The starting design is an antibody Fv set against the GIY-YIG domain of UvrABC system protein C from Helicobacter hepaticus, with all six CDR loops touching the target. Every structure here is computed, and every outcome is a prediction from a modeled interface, not a measurement.

Target: TQSGIYQFFDNEDTLLYVGKAKNLKNRIKSYLSIENKHIVPKNNLSPRIALMVSQITRIHTLLTNNEQDALILENSLIKSLKPKYNI

Starting design: VH: QVQLVQSGAEVKKPGASVKVSCKASGYTFTDHLIHWVRQAPGQGLEWMGRINPDNGRTKYAPRLQDRVTMTRDTSTSTVYMELSSLRSEDTAVYYCARDQGKSQTLDYWGQGTTVTVSS VL: DVVMTQSPLSLPVTLGQPASISCKSSQSLEGILGYYYLNWFQQRPGQSPRRLIYELDDRASGVPDRFSGSGSGTDFTLKISRVEAEDVGVYYCMQYYGAPKTFGQGTRLEIK

Binder residues are marked HC (heavy chain) or LC (light chain) and numbered sequentially along each chain. Unmarked residues belong to the target.

HC L33, HC R50, HC N52 and HC R57 gather around E12 in a target loop. CDR-L1 lays LC I32 and LC L33 against the helix bearing K25, while the acidic CDR-L2 meets K37. The strand from T57 to T61 forms hydrogen bonds with HC Q104, LC Y37 and LC Y97. This design is our first reference, the running best on which each mutant is built and against which it is judged.

Q: What happens with HC K102S, LC E55Y and LC G98E?

A: The mutant is predicted to be strongly deleterious. In the reference, HC K102 in CDR-H3 bonds to the S54 backbone and rests on T57, LC E55 holds K37, and LC G98 grazes R58 and H60. The mutant cannot be placed reliably, so lost reach and lost charge near K37 are only possible causes.

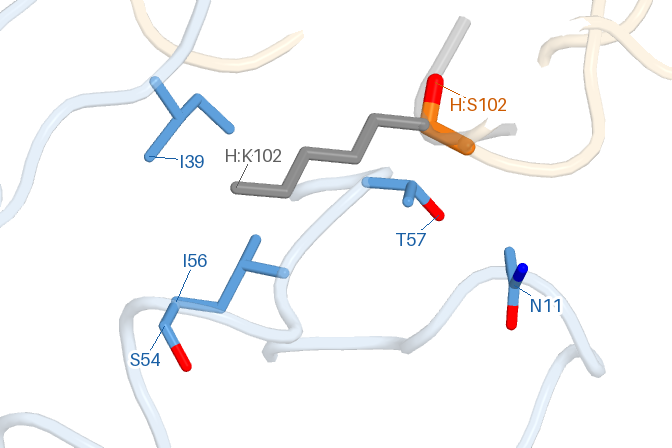
HC K102S near S54 and T57, overlaid on the reference pose, with the old side chain gray, the new one orange and target residues blue. Dashes in these pictures mark polar contacts in a single prediction; only those that persist from model to model count as bonds in the text.

Q: How about HC L33F with LC Y97N?

A: This pair is predicted to be deleterious. It enlarges the CDR-H1 leucine beside E12 and removes the CDR-L3 ring lying against H60. Asparagine would offer that histidine less surface, though no dependable pose confirms this.

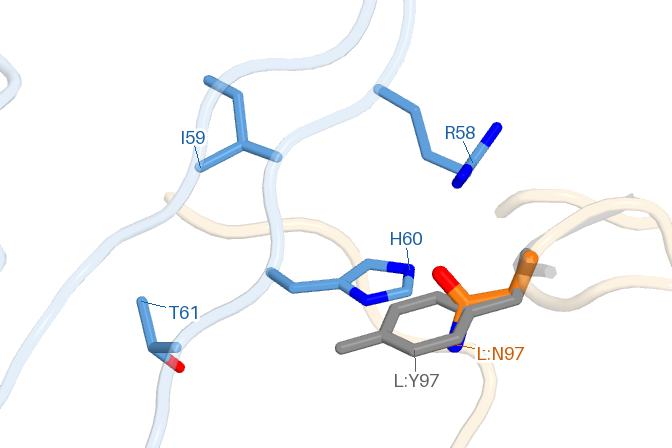
LC Y97N near R58 and H60, overlaid on the reference pose.

Q: What do HC R50T, HC Q104K and LC Y37I do together?

A: Their predicted effect is neutral, and the reference stays. HC T50 lets go of E12, and HC K104 gives up the T57 bond and only brushes H38. LC I37 still leans on R58 but cannot bond to the I59 backbone. Nearby LC Y35 takes over that bond and HC S103 reaches the T57 backbone, which may offset the losses.

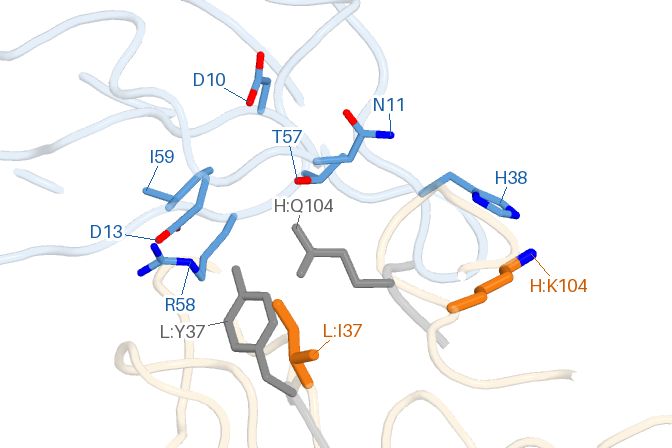
LC Y37I and HC Q104K, with H38, T57, R58 and I59.

Q: And HC Q104G with LC I32E?

A: The prediction is deleterious. Glycine has no side chain to bond with T57, and glutamate puts a charge where isoleucine nestled against K25, I28 and T61. Either could hurt, and the new pose is too uncertain to say which.

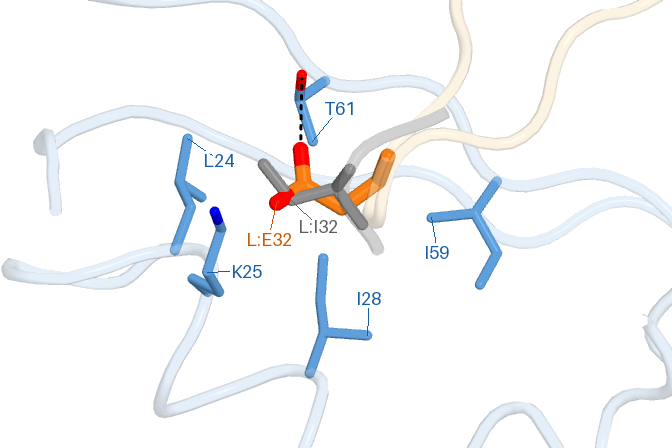
LC I32E beside K25, I28 and T61.

Q: How does HC K102V with LC Y37W fare?

A: It is predicted to be strongly deleterious. Valine cannot make lysine's bond to S54, and tryptophan replaces the tyrosine at the I59 backbone with a larger ring that has no hydroxyl. With no trustworthy pose, these remain chemical inferences.

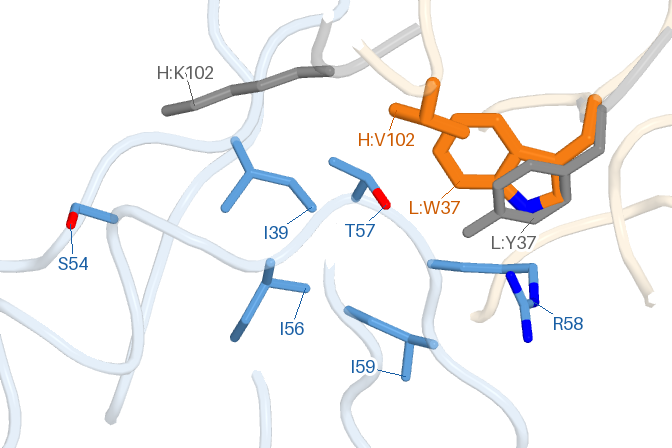
HC K102V and LC Y37W near S54, T57 and I59, overlaid on the reference pose.

Q: What comes of LC G31N and LC G98A?

A: Together they are predicted to be strongly beneficial, and both carry into the new reference. LC N31 in CDR-L1 lightly touches I34 and I59, where glycine had no lasting contact, and LC A98 in CDR-L3 still just grazes R58 and H60. LC Y37 adds a bond to the T57 backbone, while LC I32 shifts from I28 to L24. Such modest changes hardly explain the size of the gain. Replacing flexible glycines may steady the loops, but neither edit is tested alone.

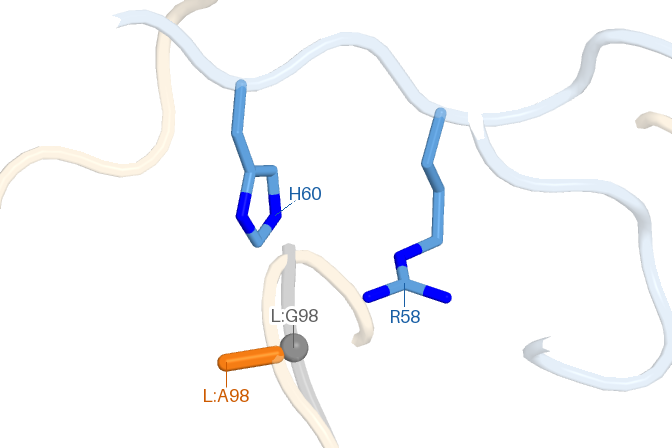
LC G98A next to R58 and H60.

Q: Where do LC D58N and LC A99F lead?

A: To a predicted neutral result, so neither is kept. The uncharged LC N58 loses the salt bridge to K37, and LC E55 also disengages from that lysine. LC F99, for all its bulk, only skims D13 and R58 as alanine did. A new bond from HC K59 to the D13 backbone and packing of LC Y35 against I34 may compensate.

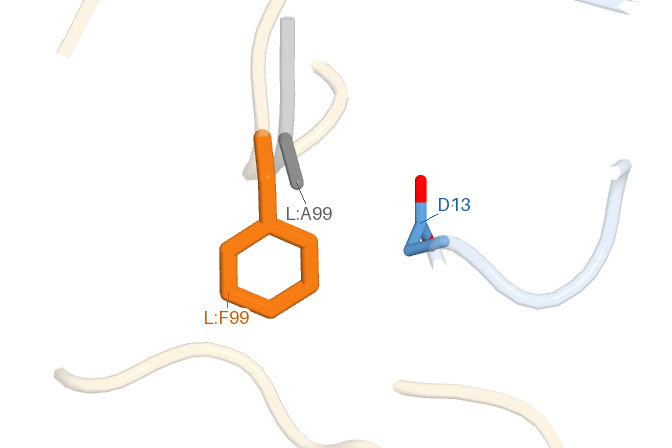
LC A99F near D13.

Q: What about HC G101I, LC Y37F and LC D58S?

A: This combination is predicted to be strongly deleterious. Phenylalanine lacks the hydroxyl that lets LC Y37 bond to the T57 and I59 backbone. The other edits add bulk to CDR-H3 near N11 and remove a charge facing K37. No clear pose emerges to separate these effects.

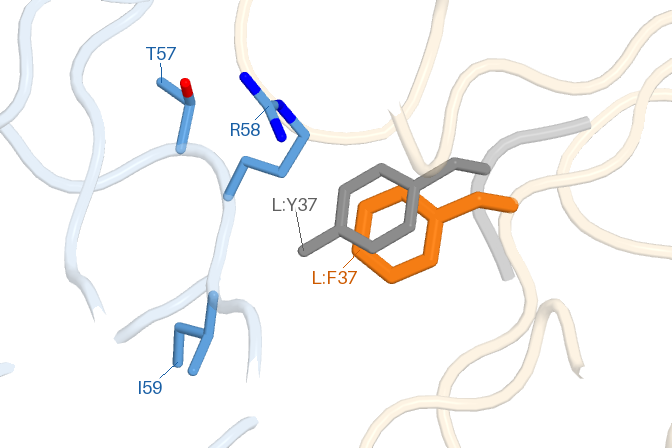
LC Y37F alongside T57, R58 and I59.

Q: Suppose LC Y37F comes with LC Y96E and LC Y97F?

A: Again the prediction is strongly deleterious. The strand-binding hydroxyl is gone, a ring at the fringe of R58 becomes an acid, and the ring on H60 loses its own hydroxyl. How the mutant sits is unresolved.

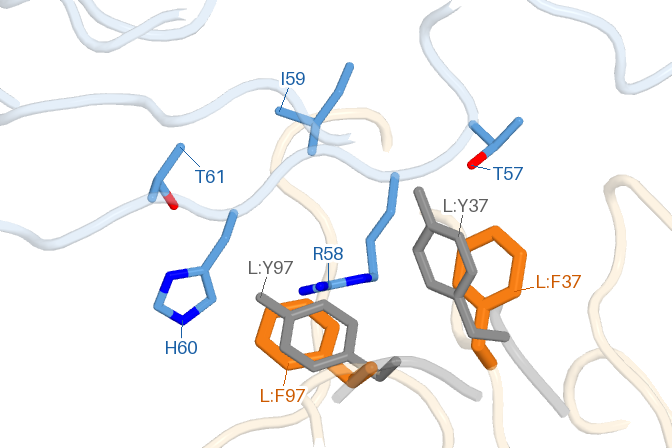
LC Y97F and LC Y37F along the strand from T57 to T61.

Q: What is the effect of HC R57Y with LC Y37Q?

A: A strongly deleterious one is predicted. Tyrosine cannot replace the CDR-H2 arginine's salt bridge with E12. Glutamine can form hydrogen bonds but has no ring to lay against R58, and the model gives no firm placement to show whether it reaches the strand.

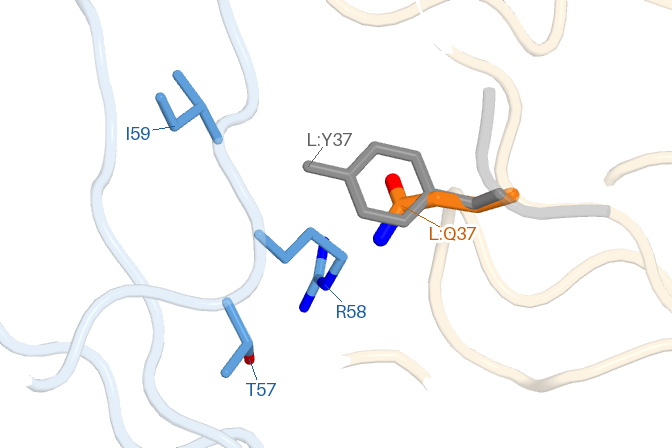
LC Y37Q facing T57, R58 and I59.

Q: How do HC K102H and LC I32Q play out?

A: They are predicted to be strongly deleterious. HC H102 leaves S54 and T57 for K37 and H38. LC Q32 trades K25 for L63 and bonds to T61 through its backbone. Other hydrogen bonds appear, but LC Y37 loses its bond to T57 and HC K59 leaves D13. The contacts do not readily explain so large a drop, a reminder that new bonds need not make a better interface.

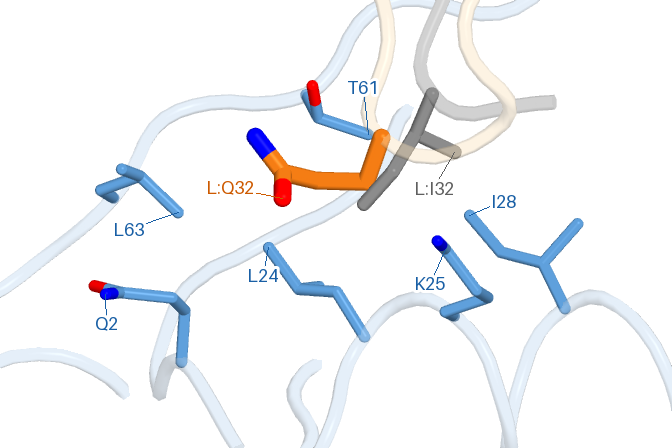
LC I32Q among L24, K25, T61 and L63.

Q: What follows from HC N52Q, LC Y96H and LC Y97T?

A: The trio is predicted to be strongly deleterious. HC N52 bonds to E12 in the reference, and glutamine's extra length may spoil that fit. CDR-L3 also changes its ring near R58 and loses the one against H60. The resulting geometry is uncertain.

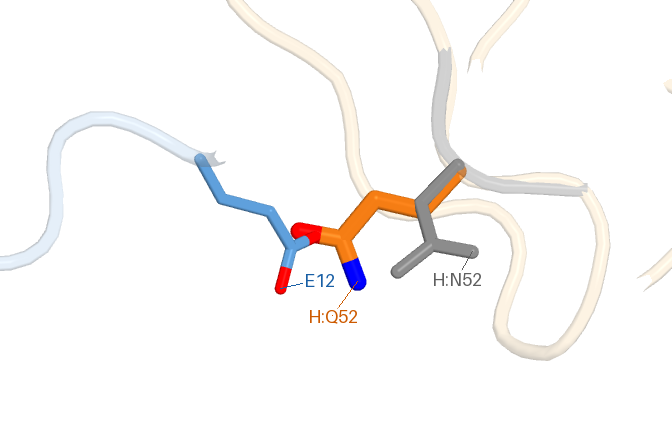
HC N52Q beside E12, overlaid on the reference pose.

Q: And if HC G101Q accompanies LC Y37F?

A: Strongly deleterious, by prediction, and without a reliable pose. A glycine near N11 gains a side chain, and the hydroxyl serving T57 and I59 disappears. Every mutant carrying LC Y37F fares badly, which casts suspicion on that edit without isolating it.

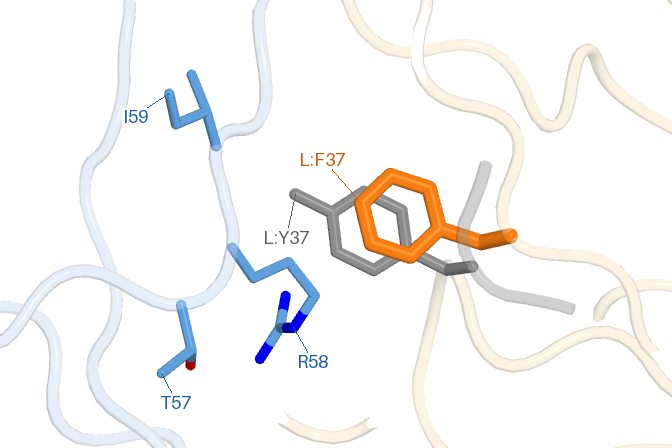
LC Y37F with T57, R58 and I59.

Q: What do LC L33E and LC Y97E bring?

A: The two glutamates are predicted to be strongly deleterious. LC L33 sits among K25, I28, K29 and I34, and LC Y97 covers H60. The lysines might seem to invite an acid, but their hydrocarbon stems and the isoleucines probably suit leucine better. There is no convincing pose to check this against.

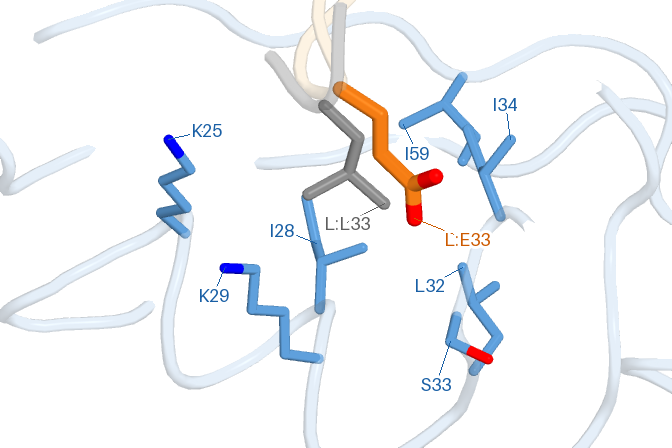
LC L33E near K25, I28, K29 and I34, overlaid on the reference pose.

Q: How does the design take HC R50K, HC K102T and LC N31F?

A: The predicted outcome is strongly deleterious. Lysine keeps the charge near E12 but lacks arginine's broad bonding group, threonine may fall short of S54, and phenylalanine could crowd I34 and I59. These are guesses, since the complex is poorly defined.

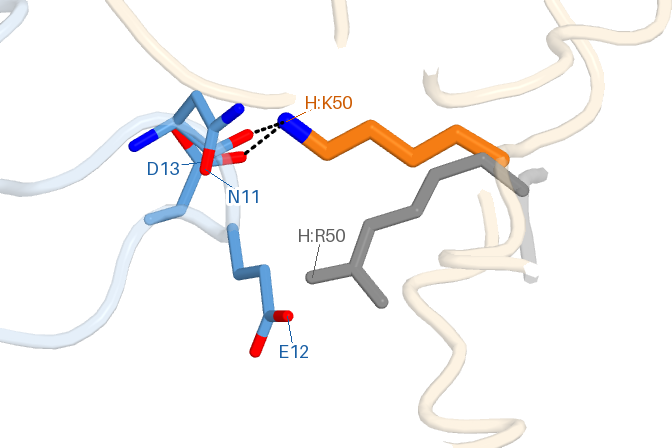
HC R50K by N11, E12 and D13.

Q: What of HC Q104Y, LC I32Y and LC Y35D?

A: This mutant is predicted to be strongly deleterious. LC Y32 keeps isoleucine's partners, but HC Y104 loses T57 and LC D35 loses K37 despite their opposite charges. HC K102 also drops its S54 bond and LC E55 releases K37, so the disruption seems to spread beyond the edited sites.

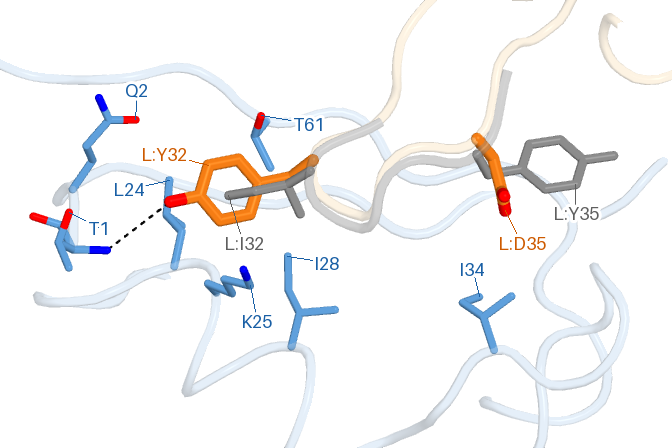
LC I32Y and LC Y35D, with L24, K25, I34 and T61.

Q: What happens with HC T105P, LC D58S and LC Y97W?

A: The set is predicted to be beneficial and becomes the reference. LC W97 retains the backbone bonds to R58 and H60, still lies against H60, and adds a hydrogen bond to it, as an indole NH can. LC S58 swaps a salt bridge to K37 for a hydrogen bond, while LC E55 gains a salt bridge there and LC Y35 meets I34. HC P105, like the threonine before it, has no stable target contact, so any effect may come through the shape of CDR-H3.

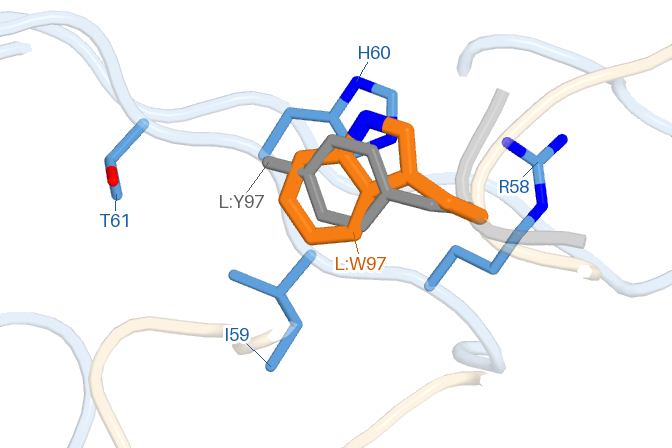
LC Y97W beside R58 and H60.

Q: What do LC S58D and LC W97Y do with HC P105 in place?

A: Reverting the pair is predicted to be deleterious. LC D58 regains its salt bridge, but the added H60 bond disappears, as do the salt bridges from LC E55 to K37 and HC R50 to D13. At least one of LC S58 and LC W97 therefore appears to contribute.

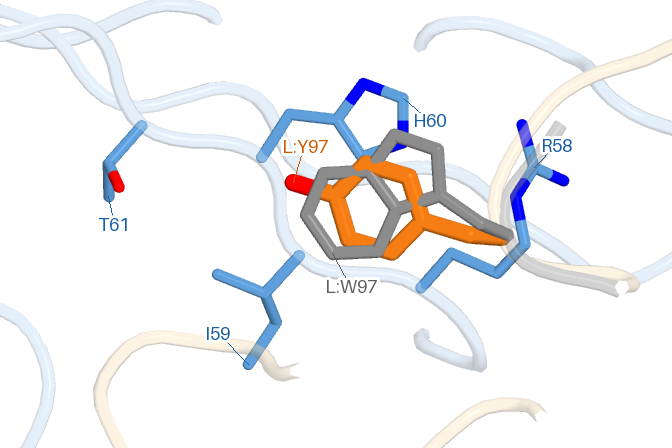
LC W97Y beside R58 and H60.

The best design overall carries HC T105P, LC G31N, LC D58S, LC Y97W and LC G98A, and is predicted to bind far better than the start.

Final design: VH: QVQLVQSGAEVKKPGASVKVSCKASGYTFTDHLIHWVRQAPGQGLEWMGRINPDNGRTKYAPRLQDRVTMTRDTSTSTVYMELSSLRSEDTAVYYCARDQGKSQPLDYWGQGTTVTVSS VL: DVVMTQSPLSLPVTLGQPASISCKSSQSLENILGYYYLNWFQQRPGQSPRRLIYELDSRASGVPDRFSGSGSGTDFTLKISRVEAEDVGVYYCMQYWAAPKTFGQGTRLEIK

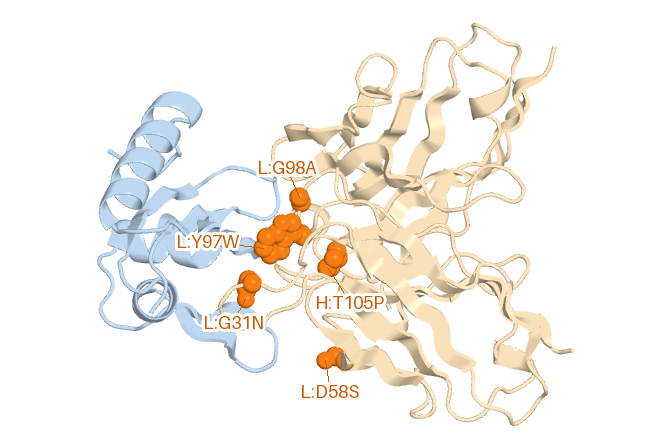
The final complex, with the target pale blue, the binder pale orange and side chains that differ from the start as orange spheres.

For this target, the predictions favor a binder that grips the T57 to T61 strand with a tyrosine at LC 37 and a large hydrogen-bonding aromatic at LC 97. They favor aliphatic side chains at LC 32 and LC 33 against the helix, and acids at LC 55 and LC 57 around K37, with serine sufficient at LC 58. The acidic E12 and D13 loop is met by arginines at HC 50 and HC 57 and an asparagine at HC 52. The largest predicted gain comes from asparagine at LC 31 and alanine at LC 98 together, in place of glycines.

The predictions disfavor mutants that put polar residues on the helix patch, replace HC K102 or strip the ring from LC 97. They also disfavor losing LC Y37, which is tolerated only in the mutant where a neighbor takes over its bond to the strand. Because the edits all come in groups, each of these preferences is an inference from combinations.